Tuning a nanobody against a Kocuria rhizophila protein

The target is a DUF2190 family protein from Kocuria rhizophila, possibly a single domain of it. The site is a patch of strands and loops, with nonpolar side chains and exposed backbone bordered by charged residues. All structures and binding outcomes here are computed, and none has been measured.

Target sequence: MAYQSNPVFEYFNDSDRLTCLAGEDLVGKTFVKLAPSTNPQVPAVVPCAAGDRPFGVAQCDKKKGEKVTVYRRGVVSVTASAALTAGKIATAGANGKAAASTDNTGYGFVLADTANGDDAAVALAL

Starting nanobody: EVQLVESGGGLVQAGGSLRLSCVASGIILKDNLLAWYRQPPGNERDWVATILRRRTYYADSVKGRFTVSRDNAKNTLYLQMNSLEPEDTATYYCWDLNHQIWGQGTLVTVSS

The two are predicted to dock like this:
């Protein structure tokens, strides 16, 4: 199995994923958003900023121009940007890390208490 | 029209049971992340329970007393609430996270 930096952990065997192009350098276990693609048959993604609507979660670290697996559905690890409590709705925070929603809108659901900087188990709702 | 409609709330004595229903129209609940939240009077909305496919998750305060379930044929989310306590008094909301929509809420009042 090839080495992957910052790989997503899948908590169950029912995740959905797509192959995308990295439009910028990507950090695994972070939210990414759609960007204009140079190949109309392959979506391009870039890191989310805080508050962006994500397209998915990057499976591992990738350089601009590389192909990246993006998770669209399932329970996957996403790096937390703050302490998160089980039951919080997750949204994209700074650098695409998982943040707790302040208005009960968002793109995932935190399944377990998670310390700042640790991997959160996030059930994706994209 | 897309909506979630909760029902089954009411006044119940402590120790009693209620079953809440949340019927969806305009969307299909199957395979969605569905949750129950509750809002006690004068407080913020708190998470109660979540169902995702075959898996259920519960807030510590309701574990062992509440059961969340879904009937795909009826497109309905349920919350069975047993051993109710006065602290369970709240308006209960269903939530479909995939579509980011809430129901209107149903009031549960637990008296001693």
């Amino acid at each position: 199995m090839a080495y992957q930096s910052n790989p997503v952990f899948e908590y169950f065997n029912d995740s959905d994923r797509l192959t995308c192009l990295a439009g910028e350098d990507l950090v695994g276990k972070t939210f990414v958003k759609l960007a204009p693609s140079t190949n109309p048959q392959v979506p391009a993604v870039v890191p989310c900023a805080a508050g962006d609507r994500p397209f998915g979660v990057a499976q591992c670290d990738k350089k601009k121009g590389e192909k990246v697996t993006v998770y669209r559905r399932g329970v996957v690890s996403v790096t937390a940007s703050a302490a998160l409590t089980a039951g919080k709705i997750a949204t994209a925070g700074a650098n695409g890390k998982a943040a707790a929603s302040t208005d009960n809108t968002g793109y995932g659901f935190v399944l377990a208490d998670t310390a700042n900087g640790d991997d959160a188990a996030v059930a994706l709702a994209l | 029209e897309v909506q979630l409609v909760e029902s089954g709330g009411g006044l119940v004595q402590a120790g009693g049971s209620l079953r809440l229903s949340c019927v969806a129209s305009g969307i299909i609940l199957k395979d969605n992340l569905l949750a129950w939240y509750r809002q006690p009077p004068g407080n913020e909305r708190d998470w109660v329970a979540t169902i995702l496919r075959r898996r259920t998750y519960y807030a510590d305060s309701v574990k062992g007393r509440f059961t969340v379930s879904r009937d795909n044929a009826k497109n309905t989310l349920y919350l069975q609430m047993n051993s109710l306590e006065p602290e369970d008094t709240a308006t209960y909301y269903c939530w479909d996270l995939n579509h980011q929509i809430w129901g209107q809420g149903t009031l549960v009042t637990v008296s001693s």

Numbering is sequential along each chain, without an antibody scheme. Every mutation is in the nanobody, and each variant is compared with the working design, the best one so far.

1. L97F changes a CDR3 leucine that rests on the target's I89, G108, F109 and A125. The predicted gain is large, making this the working design. Phenylalanine keeps I89, G108 and F109, while the binder's Y57, W95 and Q100 pick up contacts. A flat ring probably suits this surface, where glycine leaves room to approach the backbone.

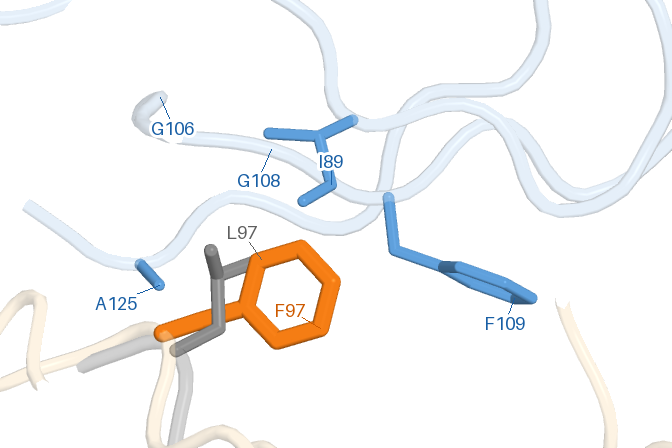
L97F near target I89, G108 and F109, with the old side chain gray, the new one orange and target residues blue. In every panel, a dashed line is a polar contact in that particular model; the text follows the consensus of the predictions, so the two can differ.

2. R55K/F97L replaces a CDR2 arginine, which touches target F12 and forms a salt bridge with D14, and the ring lying on target I89, G108 and F109. The pair is predicted to weaken binding sharply. Lysine keeps F12 without the salt bridge, and leucine shifts toward target A123 and A125, leaving I89. Either change could be responsible.

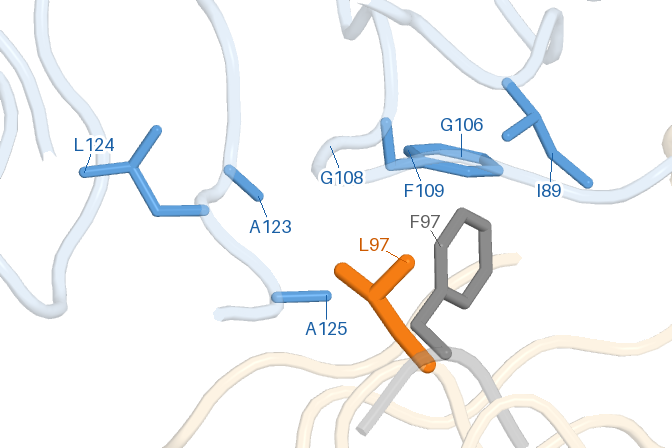
F97L beside target I89, G108, F109 and A123.

3. N32D alters a CDR1 residue with no steady target contact. The predicted effect is positive, and D32 joins the working design. Aspartate makes no lasting contact either, so the contacts leave this gain unexplained.

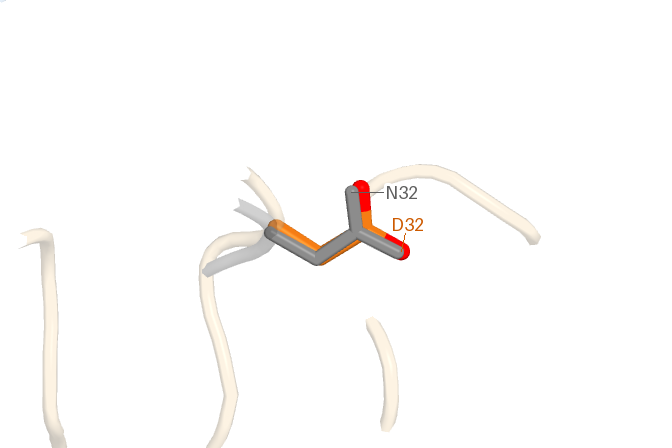
N32D, with no target residue near enough to draw.

4. T50Y enlarges a CDR2 residue that sits against target F109. A large loss is predicted. Tyrosine reaches target L111 and hydrogen bonds to its backbone, but the binder's L33 leaves A123 and A125, and Y37 leaves I89. The added bulk may disturb the surrounding fit.

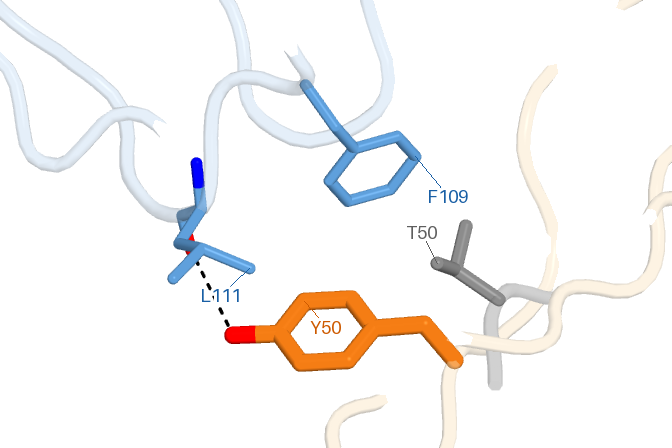
T50Y beside target F109 and L111.

5. F97Q puts an amide in place of the ring covering target I89, G108, F109 and A125. This variant is expected to be a much weaker binder. It has no reliably placed complex, plausibly because a flexible polar group covers this nonpolar patch poorly.

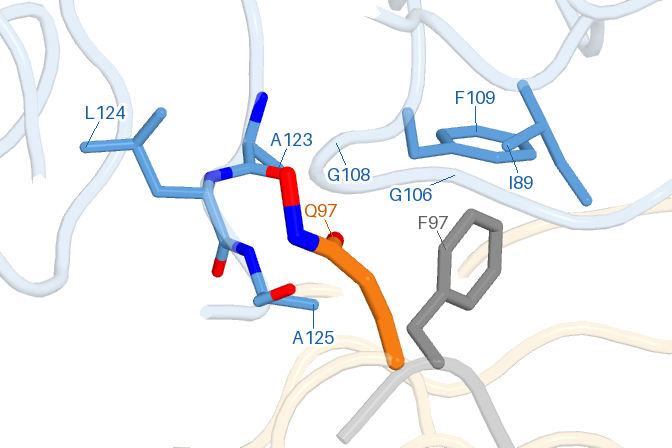
F97Q near target I89, G108, F109 and A125.

6. R55I swaps the arginine at target F12 and D14 for a branched hydrocarbon. The predicted effect is strongly negative, and the binding orientation becomes uncertain. Isoleucine cannot pair with D14, a likely cost.

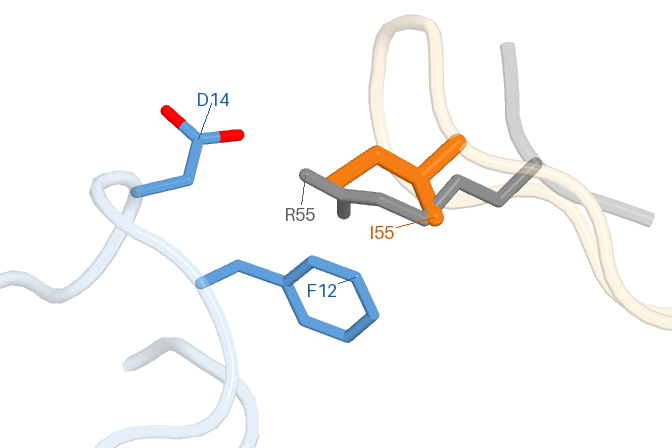
R55I next to target F12 and D14.

7. R55F offers an aromatic ring where arginine meets target F12 and D14. It is predicted to be highly deleterious, with no dependable docking. Any stacking on F12 apparently cannot replace the salt bridge.

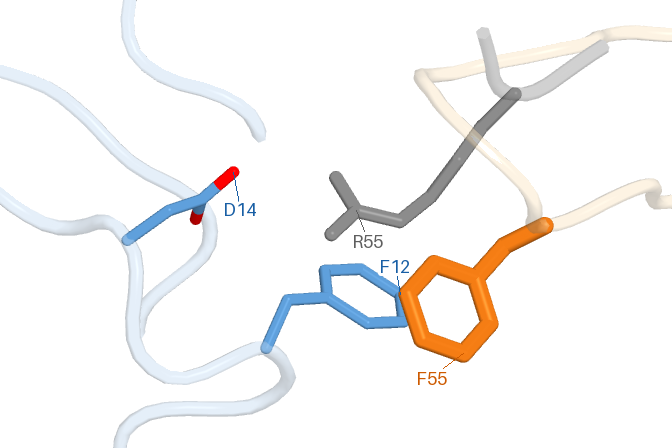
R55F next to target F12 and D14.

8. F97Y adds a hydroxyl to the ring on target I89, G108, F109 and A125. Predicted binding falls steeply, and the nanobody's placement is unresolved. Being aromatic seems insufficient: the hydroxyl may lack room or a hydrogen-bonding partner.

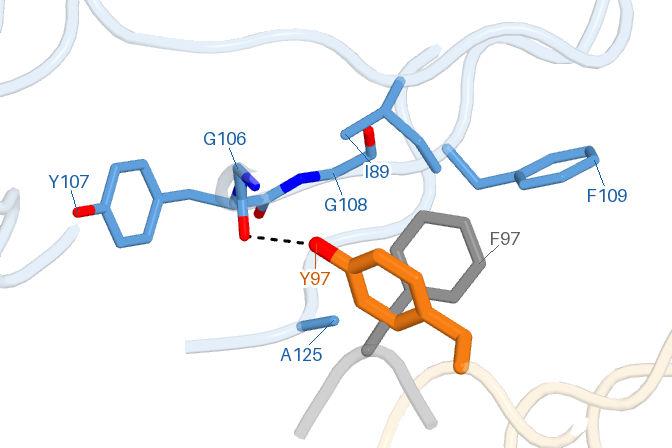
F97Y among target I89, Y107, G108 and F109.

9. F97M trades that ring on target I89, G108, F109 and A125 for a flexible nonpolar chain. The result is a large predicted loss. Methionine holds the other contacts but misses I89, as does the binder's Y37, suggesting that shape matters alongside hydrophobicity.

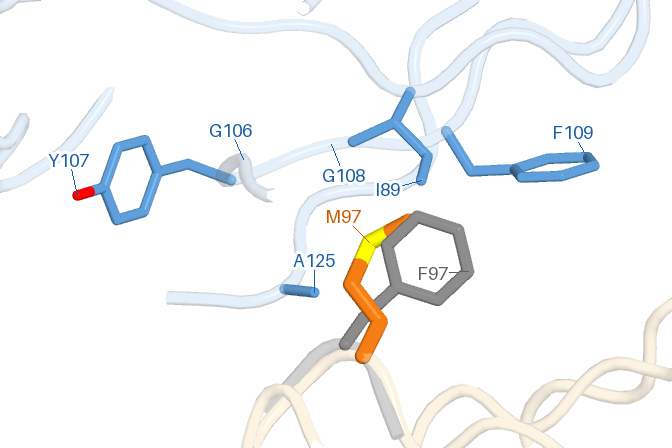
F97M with target I89, G108, F109 and A125.

10. Q100T shortens a CDR3 glutamine that touches target G106 and Y107 and hydrogen bonds to the G106 backbone. It is predicted to weaken binding. Threonine retains only Y107 and is probably too short to make the bond.

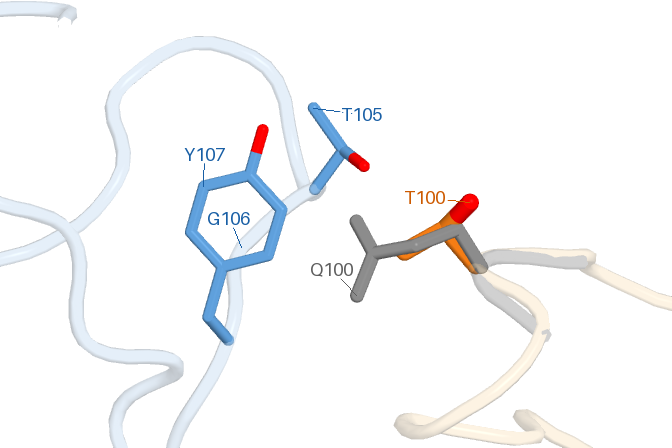
Q100T near target T105, G106 and Y107.

11. R53Y replaces the other CDR2 arginine that forms a salt bridge with target D14. A much weaker binder is expected, and no trustworthy arrangement emerges. Neutral tyrosine cannot supply the positive charge that this aspartate seems to favor.

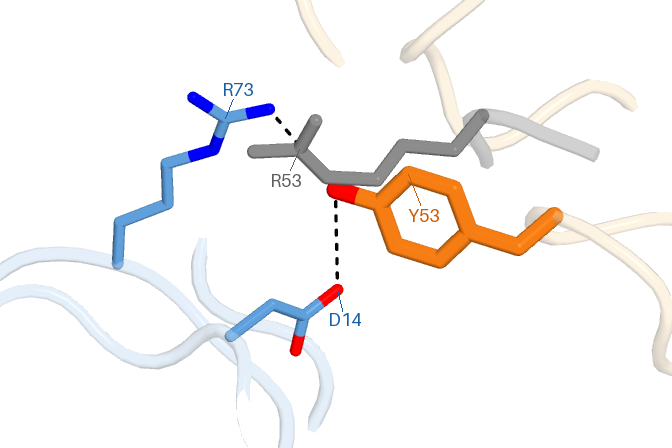
R53Y near target D14 and R73.

12. F97V sets a small branched residue where phenylalanine spans target I89, G108, F109 and A125. The predicted effect is heavily negative, leaving the complex poorly defined. Valine likely covers too little of the patch.

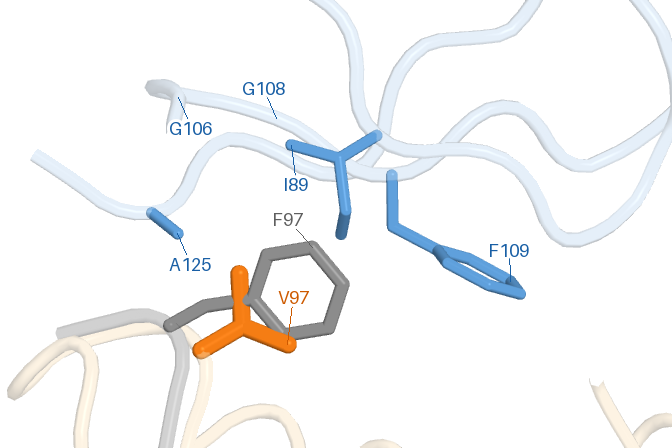
F97V facing target I89, G108 and F109.

13. Q100P substitutes proline for the glutamine that bonds to target G106 and leans on Y107. This brings a large predicted loss and no convincing binding mode. Proline cannot donate the hydrogen bond and may also distort CDR3.

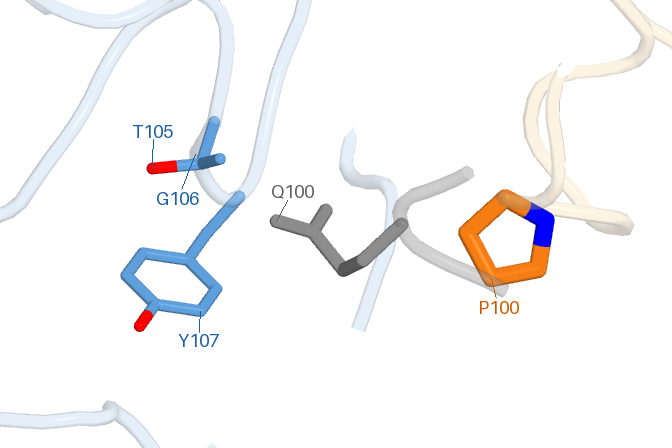
Q100P by target G106 and Y107.

14. F97L, now on its own, returns leucine to the spot over target I89, G108, F109 and A125. It is predicted to be strongly deleterious. Like methionine, leucine misses I89, reinforcing the apparent need for phenylalanine's shape. This mutation alone could account for variant 2, so the effect of R55K stays unknown.

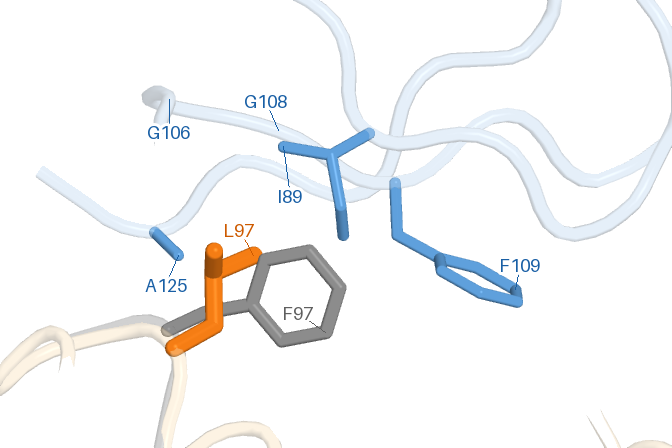
F97L alongside target I89, G108, F109 and A125.

15. L52V/W95Q changes a CDR2 leucine that grazes target V75 and A123, and a CDR3 tryptophan resting on target I89 and T105. Together they are predicted to weaken binding greatly. Valine only brushes A123, glutamine bonds to the target's N104 backbone, and the binder's Y37 loses its hydrogen bond to G87. Uncovering I89 is a plausible cause, though neither mutation is isolated.

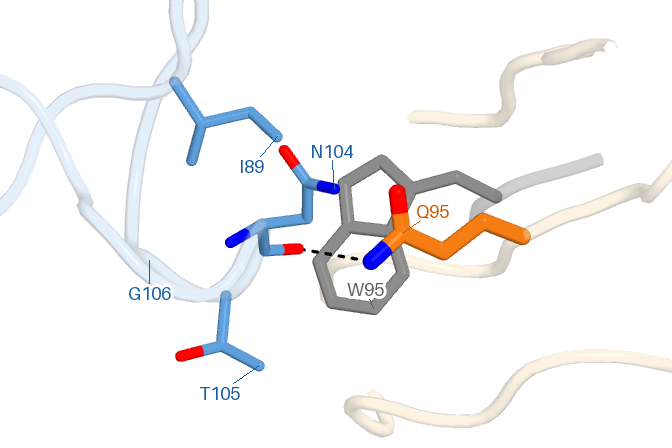
W95Q near target I89, N104 and T105.

16. T50R/W95Y replaces the threonine on target F109 and the tryptophan on target I89 and T105. The predicted loss is severe, and the fit is too uncertain to read contacts from. A bulky charge beside F109, a smaller ring over I89, or both may be at fault.

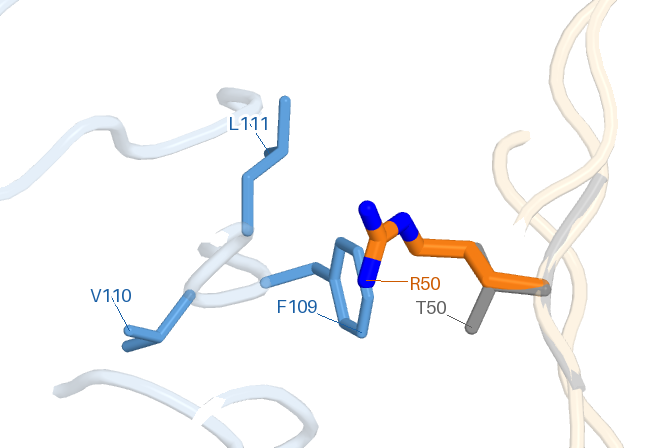
T50R overlaid on the working design's pose, near target F109, V110 and L111.

17. L52Y/Y57F changes two CDR2 residues, the leucine skimming target V75 and A123 and the tyrosine on target F109 and L111. The variant is expected to be a stronger binder and becomes the working design. Y52 lies against target G74 and V75 and hydrogen bonds to the G74 backbone, while F57 keeps L111. The new bond is an appealing explanation, but the two contributions cannot be separated.

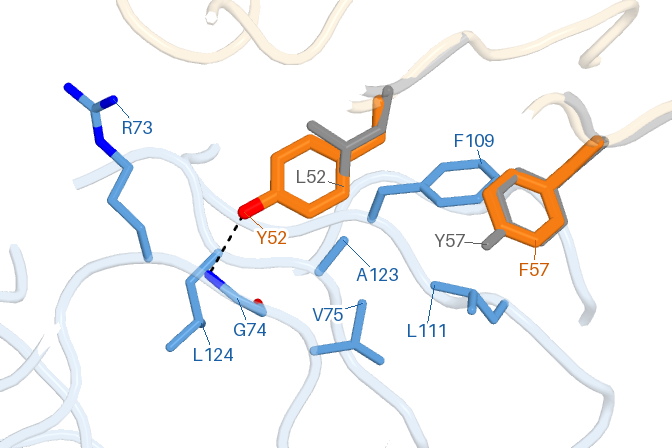
L52Y/Y57F with target G74, V75, F109 and L111.

18. F97R introduces a positive charge in place of the ring on target I89, G108 and F109. The predicted effect is sharply negative. Arginine leaves that patch, bonds to the backbone of target G106 and A125, and approaches the target's own R53. Lost packing and charge repulsion probably outweigh the new bonds.

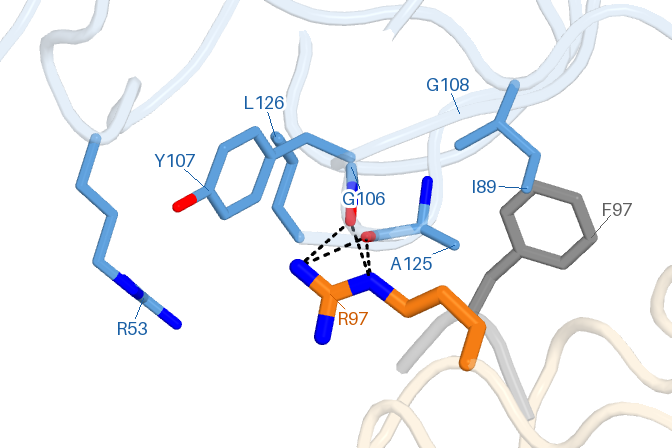
F97R near target R53, G106, Y107, A125 and L126.

19. Y52I exchanges the tyrosine that touches target V75 and bonds to G74 for isoleucine. It is predicted to weaken binding substantially. Isoleucine contacts target L111 instead, giving up G74 and V75. Tyrosine's reach and hydroxyl therefore seem valuable, though this does not tell us what Y57F contributes.

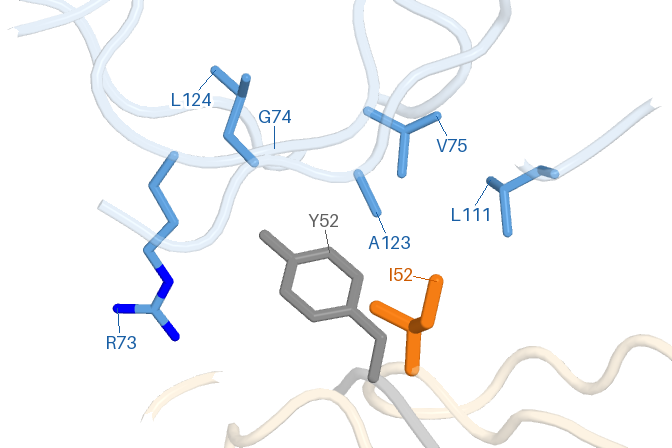
Y52I among target G74, V75 and L111.

The best design overall is variant 17, carrying N32D/L52Y/Y57F/L97F. It has a confidently modelled interface and is predicted to bind far more strongly than the starting nanobody.

Final sequence: EVQLVESGGGLVQAGGSLRLSCVASGIILKDDLLAWYRQPPGNERDWVATIYRRRTFYADSVKGRFTVSRDNAKNTLYLQMNSLEPEDTATYYCWDFNHQIWGQGTLVTVSS

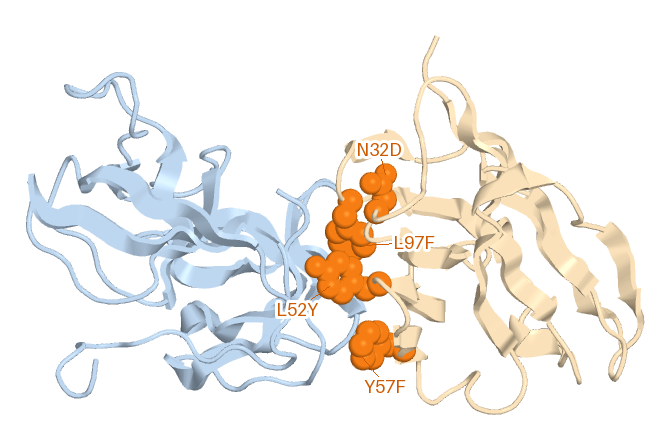
The final complex, with the target pale blue, the binder pale orange and side chains that differ from the start as orange spheres.

What this target wants, according to the predictions, is close nonpolar cover over its I89, G108 and F109. Phenylalanine at binder position 97 beats every alternative tried, whether aliphatic, polar, charged or just a hydroxyl larger. Binder W47, a small T50 and W95 pack around the same patch, although W95 is changed only in pairs, and F57 covers target L111.

Around this core, the predictions favor arginines at binder positions 53 and 55 for target D14, and side chains long enough to hydrogen bond to target backbone: Y52 to G74 and Q100 to G106. Framework Y37 and W102 make similar bonds to target G87 and N104 but are untested, and binder D32 is favored for no visible reason. The predictions argue against neutralizing either arginine, crowding position 50, shortening position 52 or 100, and accepting a new hydrogen bond at the expense of the central packing.